Interviewer: The target is a cupin from Fusobacterium, with this sequence: MVKNAEDLIEISRENAFGGLGSLYIVDYLSEKECKGKLNFLRRLRLEPGSSLGEHSHTSNFEIYFILKGEGLLIDDGIEKKVGVGDMIYTADGASHSLINQGVEDLEFLAFIIPE

The starting nanobody, numbered sequentially along its chain, is: EVQLVESGGGLVQPGGSLRLSCAASDYTFKIYIMGWYRQAPGKGREFVAAINDEGRTFYADSVKGRFTISRDNSKNTVYLQMNSLRAEDTAVYYCAALALVGKVRAYWGQGTQVTVSS

Modelled complex:
Amino acid sequence: MVKNAEDLIEISRENAFGGLGSLYIVDYLSEKECKGKLNFLRRLRLEPGSSLGEHSHTSNFEIYFILKGEGLLIDDGIEKKVGVGDMIYTADGASHSLINQGVEDLEFLAFIIPE
Amino acid sequence: EVQLVESGGGLVQPGGSLRLSCAASDYTFKIYIMGWYRQAPGKGREFVAAINDEGRTFYADSVKGRFTISRDNSKNTVYLQMNSLRAEDTAVYYCAALALVGKVRAYWGQGTQVTVSS
């Protein structure tokens, strides 16, 4: 099965997790297609000046993989710059937020695996 | 808690200018981004302009070339210089700040009315 890029639906969510600006979301997989092995597989996009607010992962882990742009990650209160090719792993009650302080869109792949 | 205080709104004729100010009441918190959003009657809140803690600016296309955001590094204060105002700029203008206060989240001011009418 192939899902063509032109057929994918992008939605927006304002102030995700209490952040600033809009988060744009493409869900690649239906709940049925996830088969209880993933909560989701998404491509996420933050416009310049936008952010995800801080949130934690207690009964799962989340991976971000940066596809485009640069961001500032707040990883349990510690600032870390991230860019294309970087992978972010958050688990075990840890929290994170992600800020696009750049001039281009920050695009990343995101998926959550339940424990 | 970050408290944001806006000022400078008012009534102005088309082609006129206004300068908005927004001050954060507490300087002990890390503020990553400060900026302005606006909401016209019956519409959603839309992005106008923002400036980050390194001085990088961001503008909505509808205001580029007419509005200028700036920051006073010593006061946690941002300014929005609005030139060449048009009727479609009429809205309540909200200051916003993305700050670390226990956790990273956005904070909002009470809003200031800008009305462009002849």

Designer: Every structure and binding outcome here is a computed prediction, not a measurement.

Interviewer: Is the nanobody predicted to bind worse after the swap N52A?

Designer: No, better. In CDR2, our N52 only grazes the target's Q101, whereas alanine packs against it, and our Y32 gains a backbone hydrogen bond to that same glutamine. The smaller side chain probably lets Q101 settle closer. This mutant becomes the template for further swaps.

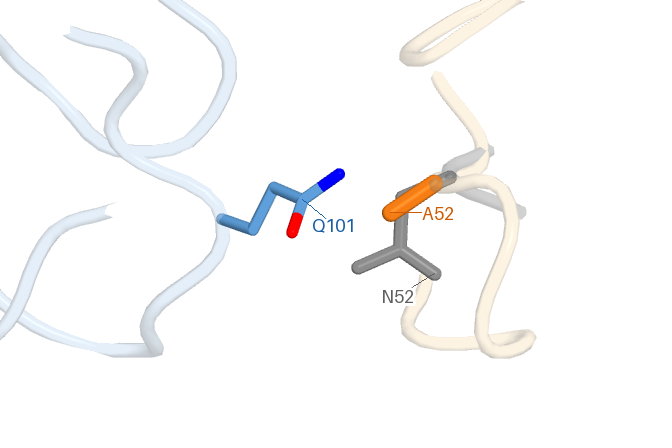
N52A beside the target's Q101, with the old side chain gray, the new one orange and target residues blue. The close-ups each come from a single predicted structure, whose polar contacts are dashed; a bond that most other predictions lack is treated as absent in the text.

Interviewer: Relative to the template, would A96L/L98M/R105A be expected to raise or lower binding?

Designer: Lower it sharply. All three sit in CDR3, where L98 lies against the target's G19, L20, S51 and I99, while A96 and R105 only brush L20 and G18. Disturbing L98's hydrophobic fit is a plausible cause, but the mutant has no reliable pose to check that against.

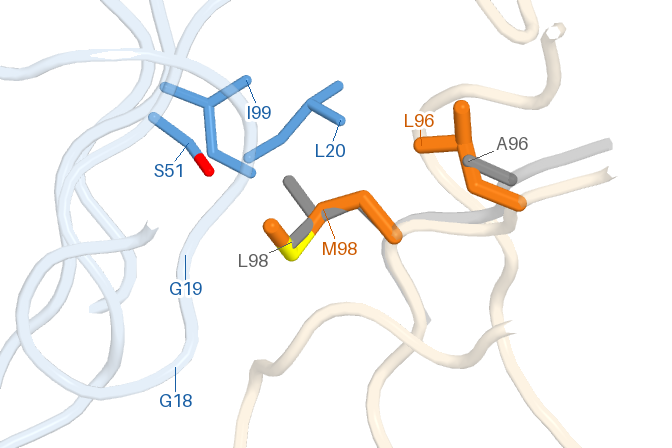
L98M and A96L with the target's G18, G19, L20, S51 and I99.

Interviewer: What verdict would you give D53P/L100I?

Designer: Very unfavourable; predicted binding plunges, and the binder's placement becomes uncertain. Our D53 hydrogen-bonds to the target's Q101, while L100 hardly reaches the target's E54. Proline cannot make that side-chain bond and may distort CDR2, though the two swaps can't be judged separately.

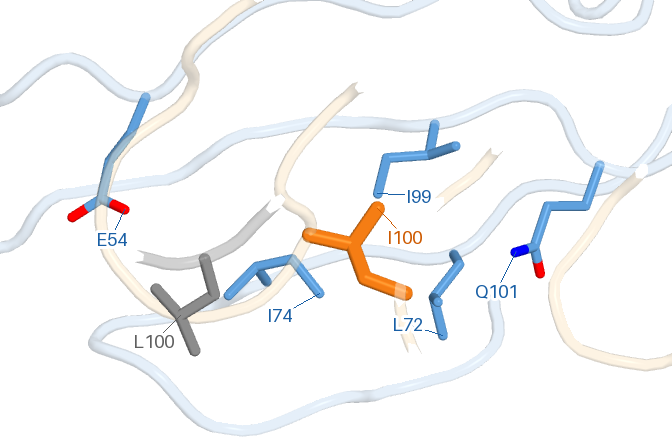
L100I laid onto the template's pose, with the target's E54, L72, I74, I99 and Q101.

Interviewer: Does F58L/L98I make it a worse binder?

Designer: Yes, much worse in the prediction. In CDR2, F58 covers the target's P48, G49 and Q101; leucine reaches only P48 and V103. Isoleucine at our position 98 keeps the target's L20, S51 and I99 but loses G19. Our A96 gains packing on L20, but I33 loses it, and Y37 loses its hydrogen bond to the target's G21 backbone. Both swaps stay hydrophobic, so shape seems to matter too.

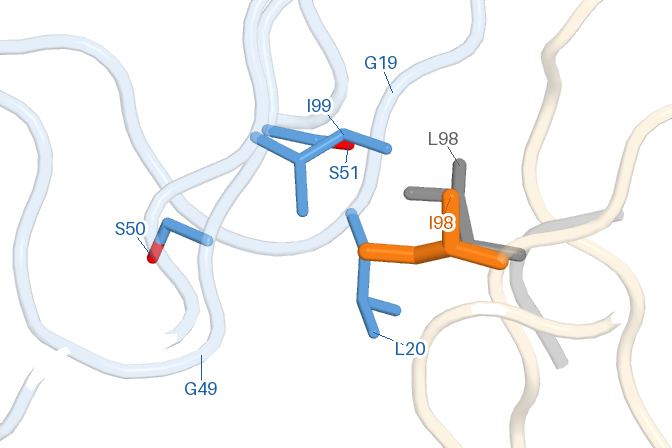
L98I with the target's G19, L20, G49, S50, S51 and I99.

Interviewer: Would you expect R56K/A106H to raise or lower binding?

Designer: Lower it, by a lot. Our R56 hydrogen-bonds to the target's Q101 backbone and rests on G102 and V103; lysine keeps the charge but scarcely meets them. Histidine at our position 106 trades the target's L20 for N15, G18 and G19, adding hydrogen bonds. Meanwhile our V104 loses its backbone pairing with the target's E54 and its packing on S97, and L98 leaves S51. The new bonds apparently don't cover those losses.

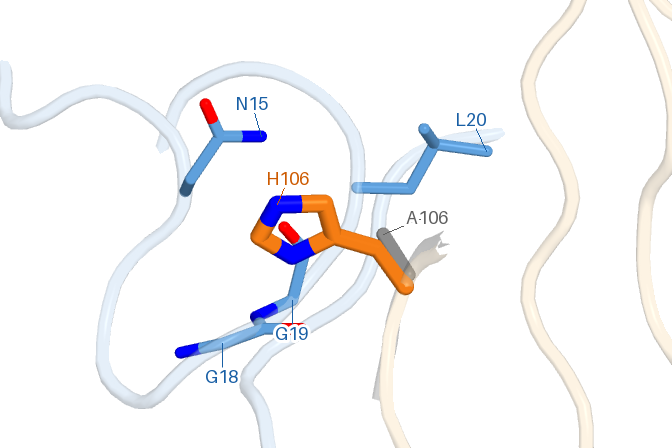
A106H with the target's N15, G18, G19 and L20.

Interviewer: Your verdict on K103H/V104M/A106W?

Designer: Strongly unfavourable, with no dependable complex predicted. In the template, K103 lies against the target's E54, V104 bonds to E54 through its backbone and packs on I74 and S97, and A106 pairs with the G18 backbone. Bulkier side chains may crowd this closely held stretch of CDR3, but that is a guess.

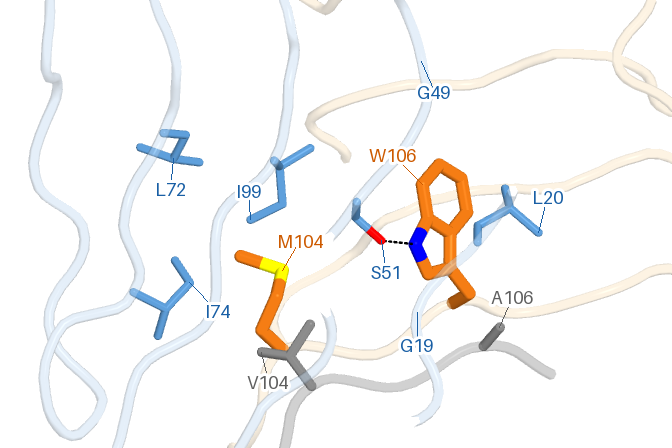
V104M and A106W with the target's G19, L20, G49, S51, L72, I74 and I99.

Interviewer: Is binding any worse after I33L/E54Q?

Designer: No, it is predicted to improve. Leucine in CDR1 meets the same target residues as isoleucine: L20, G49 and I99. Our own E54, in CDR2, has no stable partner, but as glutamine it packs on the target's Q101 and hydrogen-bonds to its backbone. An amide can donate a hydrogen bond where a carboxylate cannot, which may help, although neither swap is isolated. Our L98 loses the target's S51 along the way. Both swaps enter the template.

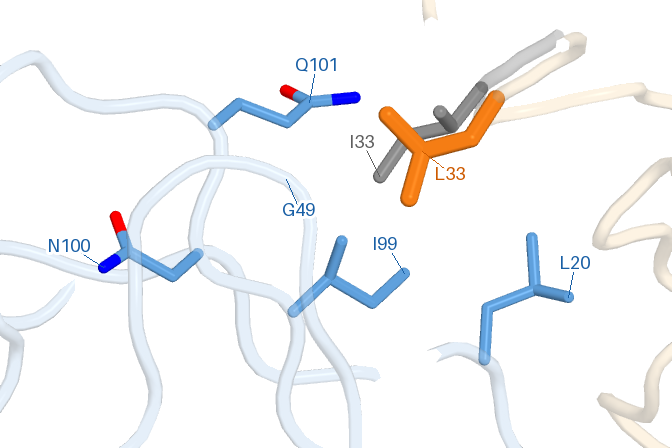
I33L with the target's L20, G49, I99, N100 and Q101.

Interviewer: Against that template, should Y32H/Q54N/F58L raise or lower binding?

Designer: Lower it steeply, and the predicted pose is unreliable. Our Y32 spreads over the target's L72, I74, E79 and I99 and hydrogen-bonds to E79, while Q54 and F58 both touch Q101. Each replacement is smaller, so several contacts may fall short at once.

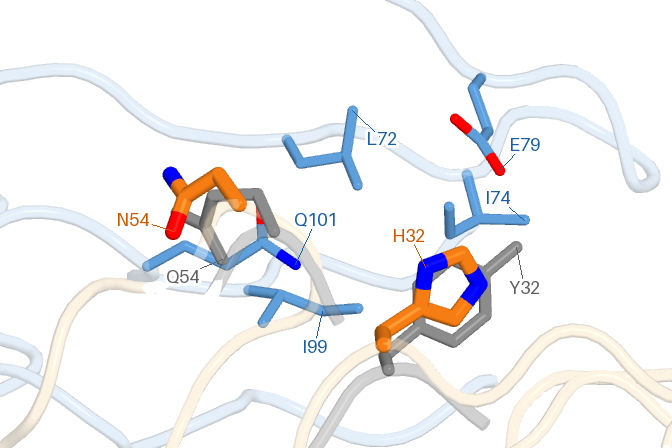
Y32H and Q54N with the target's L72, I74, E79, I99 and Q101.

Interviewer: How would you judge Y32R/L98D/L100F?

Designer: Very unfavourable; predicted binding collapses and no trustworthy pose emerges. Our L100 has little contact to lose, but Y32 and L98 both rest on the target's I99, and L98 also covers L20. Putting charges against that greasy surface is probably costly, since they must shed their water.

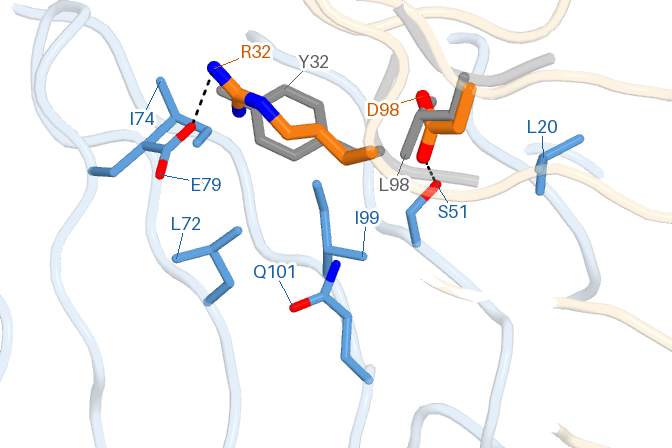
Y32R and L98D with the target's L20, S51, L72, I74, E79, I99 and Q101.

Interviewer: Does V104S alone make a worse binder?

Designer: Yes, it is predicted to bind worse. Serine keeps the backbone hydrogen bonds to the target's E54 but loses valine's packing on I74 and S97. Since nothing else is swapped, this suggests that our position 104 needs a nonpolar side chain to fill that space, as well as a well-placed backbone.

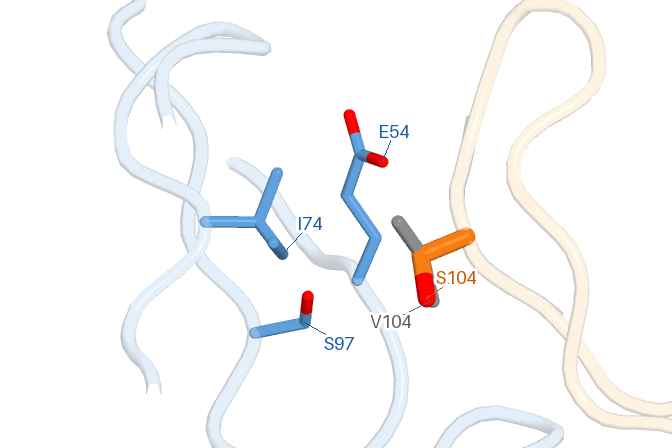
V104S with the target's E54, I74 and S97.

Interviewer: Would F58W/V104Y/A106V be expected to push binding up or down?

Designer: Far down. Tryptophan keeps F58's contacts and adds a hydrogen bond to the target's G102 backbone, and valine at our position 106 adds packing on G19. But tyrosine at 104 loses the backbone-to-backbone bond with the target's E54 and the contact with S97, and our L98 comes off L20. I suspect the extra bulk unseats CDR3.

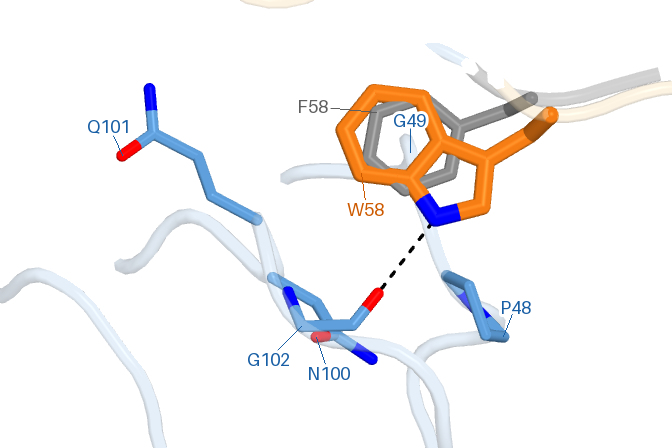
F58W with the target's P48, G49, N100, Q101 and G102.

Interviewer: What is the verdict on Y32R by itself?

Designer: Unfavourable; modelled binding drops heavily. Arginine forms a salt bridge with the target's E79 and still touches L72 and I99, but it gives up I74. Our V104 also loses its backbone pairing with the target's E54 and its packing on S97. The tyrosine ring may support CDR3 as well as cover the hydrophobic patch, and a salt bridge doesn't replace it.

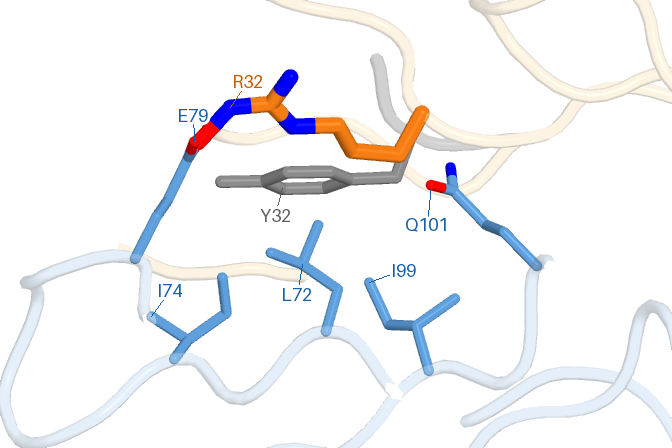
Y32R with the target's L72, I74, E79, I99 and Q101.

Interviewer: Is it a worse binder with Y32W/D53Y/A97G?

Designer: Yes, according to the prediction. Tryptophan keeps the hydrogen bond to the target's E79 and the packing on I74 and I99, but loses L72. Our positions 32, 53 and 54 all lose their hydrogen bonds to the target's Q101, and the new tyrosine finds no lasting partner. Glycine, like A97, only skims the target's L20, while our R105 gains packing on G18. The weakened hold on Q101 is a likely contributor.

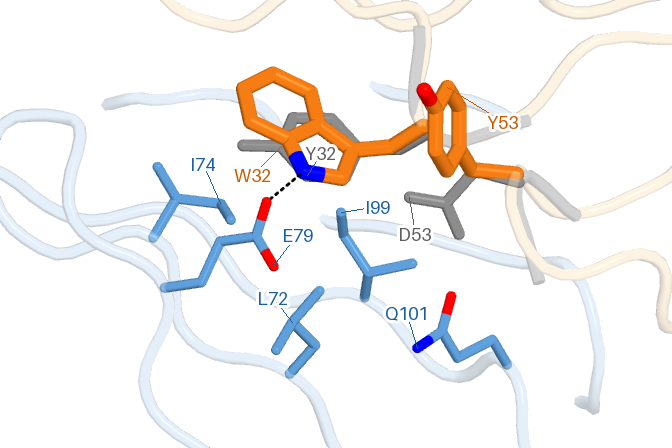
Y32W and D53Y with the target's L72, I74, E79, I99 and Q101.

Interviewer: Should A96I/L100R/R105Y raise or lower binding?

Designer: Lower it, most likely. Each position gains contact: isoleucine packs on the target's L20, arginine forms a salt bridge with E54 and touches G77, and tyrosine packs on G18. However, our L33 loses the target's I99, and V104 loses its backbone pairing with E54. The additions may shift the binder off contacts that matter more.

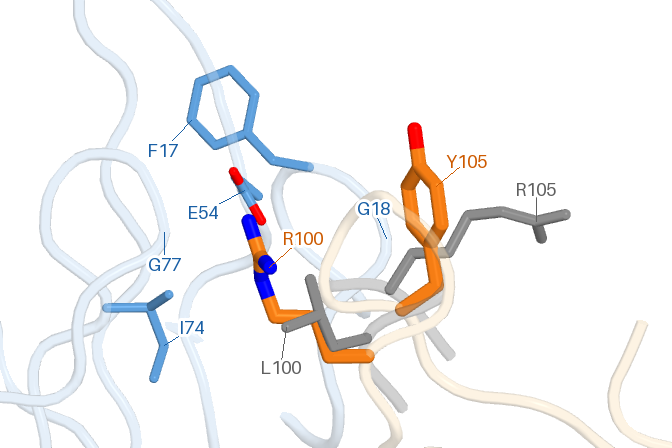
L100R and R105Y with the target's F17, G18, E54, I74 and G77.

Interviewer: Your verdict on Y32F/L33K/L98V?

Designer: Very unfavourable; predicted binding falls far, with no credible pose. All three original residues pack on the target's I99, and L33 and L98 also share L20. Phenylalanine lacks the hydroxyl for the target's E79, lysine brings charge into a nonpolar cluster, and valine shortens the reach. Any of these could contribute.

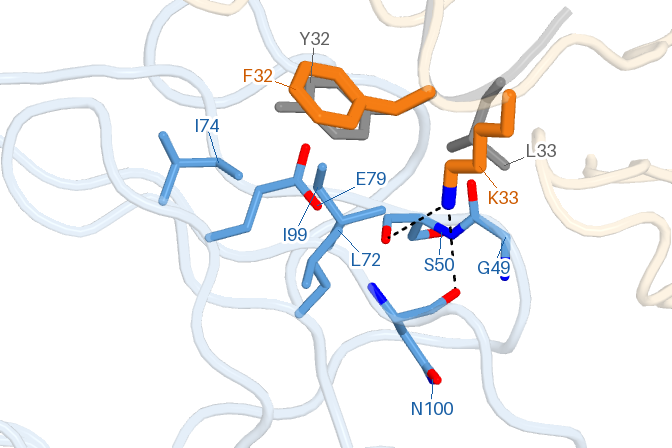
Y32F and L33K with the target's G49, S50, L72, I74, E79, I99 and N100.

Interviewer: Does the binder fare worse after L100R/K103R/V104L?

Designer: No, it is predicted to bind better. Our R100 forms a salt bridge with the target's E54 and packs on I74. R103 still lies against E54 and adds hydrogen bonds to the target's F17 and E54 backbones. L104 keeps valine's contacts, backbone pairing included, and extends to the target's I99. Our Q54 does lose its hydrogen bond to Q101.

L100R also appeared in a mutant that fell behind, so its salt bridge is no guarantee. Here the new contacts come with the pairing at 104 intact, which may be the difference. All three swaps join the template.

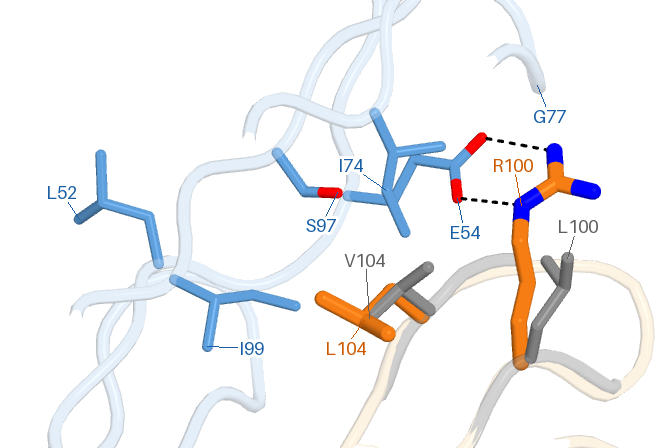
V104L and L100R with the target's L52, E54, I74, G77, S97 and I99.

Interviewer: From there, would you expect L33M/A52S/Q54Y to raise or lower binding?

Designer: Lower it. Methionine keeps only the target's G49, losing leucine's contacts with L20 and I99, and serine loosens alanine's packing on Q101. Tyrosine at our position 54 restores a hydrogen bond to the Q101 backbone, but that seems too little to offset the lost packing.

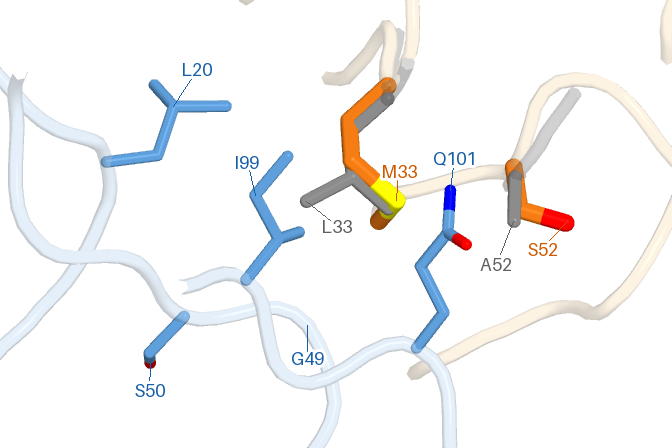
L33M and A52S with the target's L20, G49, S50, I99 and Q101.

Interviewer: What verdict does L33Y/F58H/R100V get?

Designer: Strongly unfavourable in the prediction. Tyrosine reaches the target's Q101 and hydrogen-bonds to the N100 backbone, but leaves L20. Histidine keeps only P48 of F58's partners. Valine gives up the salt bridge with the target's E54 and hardly meets I74. Every CDR loses something, so the cost may well be shared.

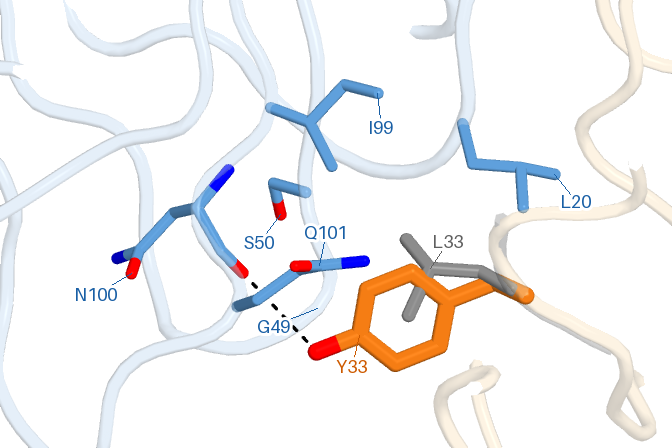
L33Y with the target's L20, G49, S50, I99, N100 and Q101.

Interviewer: Which design comes out best overall?

Designer: The template carrying I33L/N52A/E54Q/L100R/K103R/V104L. It has a confidently modelled interface and is predicted to bind far better than the start. Its sequence is: EVQLVESGGGLVQPGGSLRLSCAASDYTFKIYLMGWYRQAPGKGREFVAAIADQGRTFYADSVKGRFTISRDNSKNTVYLQMNSLRAEDTAVYYCAALARVGRLRAYWGQGTQVTVSS

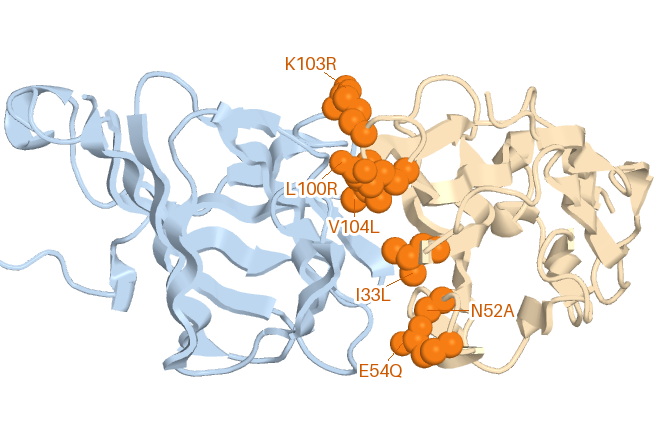
The whole final complex, with the target pale blue, the binder pale orange and side chains that differ from the start as orange spheres.

Interviewer: What does this target want from a binder?

Designer: The predictions favour well-fitted hydrophobic cover over the target's L20, L72, I74 and I99. On the binder, that means leucines at 33, 98 and 104, with framework Y37 and W108 on L20, and a tyrosine at 32 that also hydrogen-bonds to the target's E79, beside the salt bridge from our K30. Around the target's Q101, they favour a small alanine at 52, polar D53, Q54 and R56, and the ring of F58. At the target's E54, they favour our arginines at 100 and 103 together with backbone pairing from 104, while our small A106 pairs with the target's G18.

They argue against arginine at 32 and serine at 104 and, less directly because those swaps came in groups, against charges at 33 or 98, smaller residues at 58 and extra bulk at 106. Above all, avoid gaining a contact at the expense of the hydrophobic packing or the backbone pairing with the target's E54.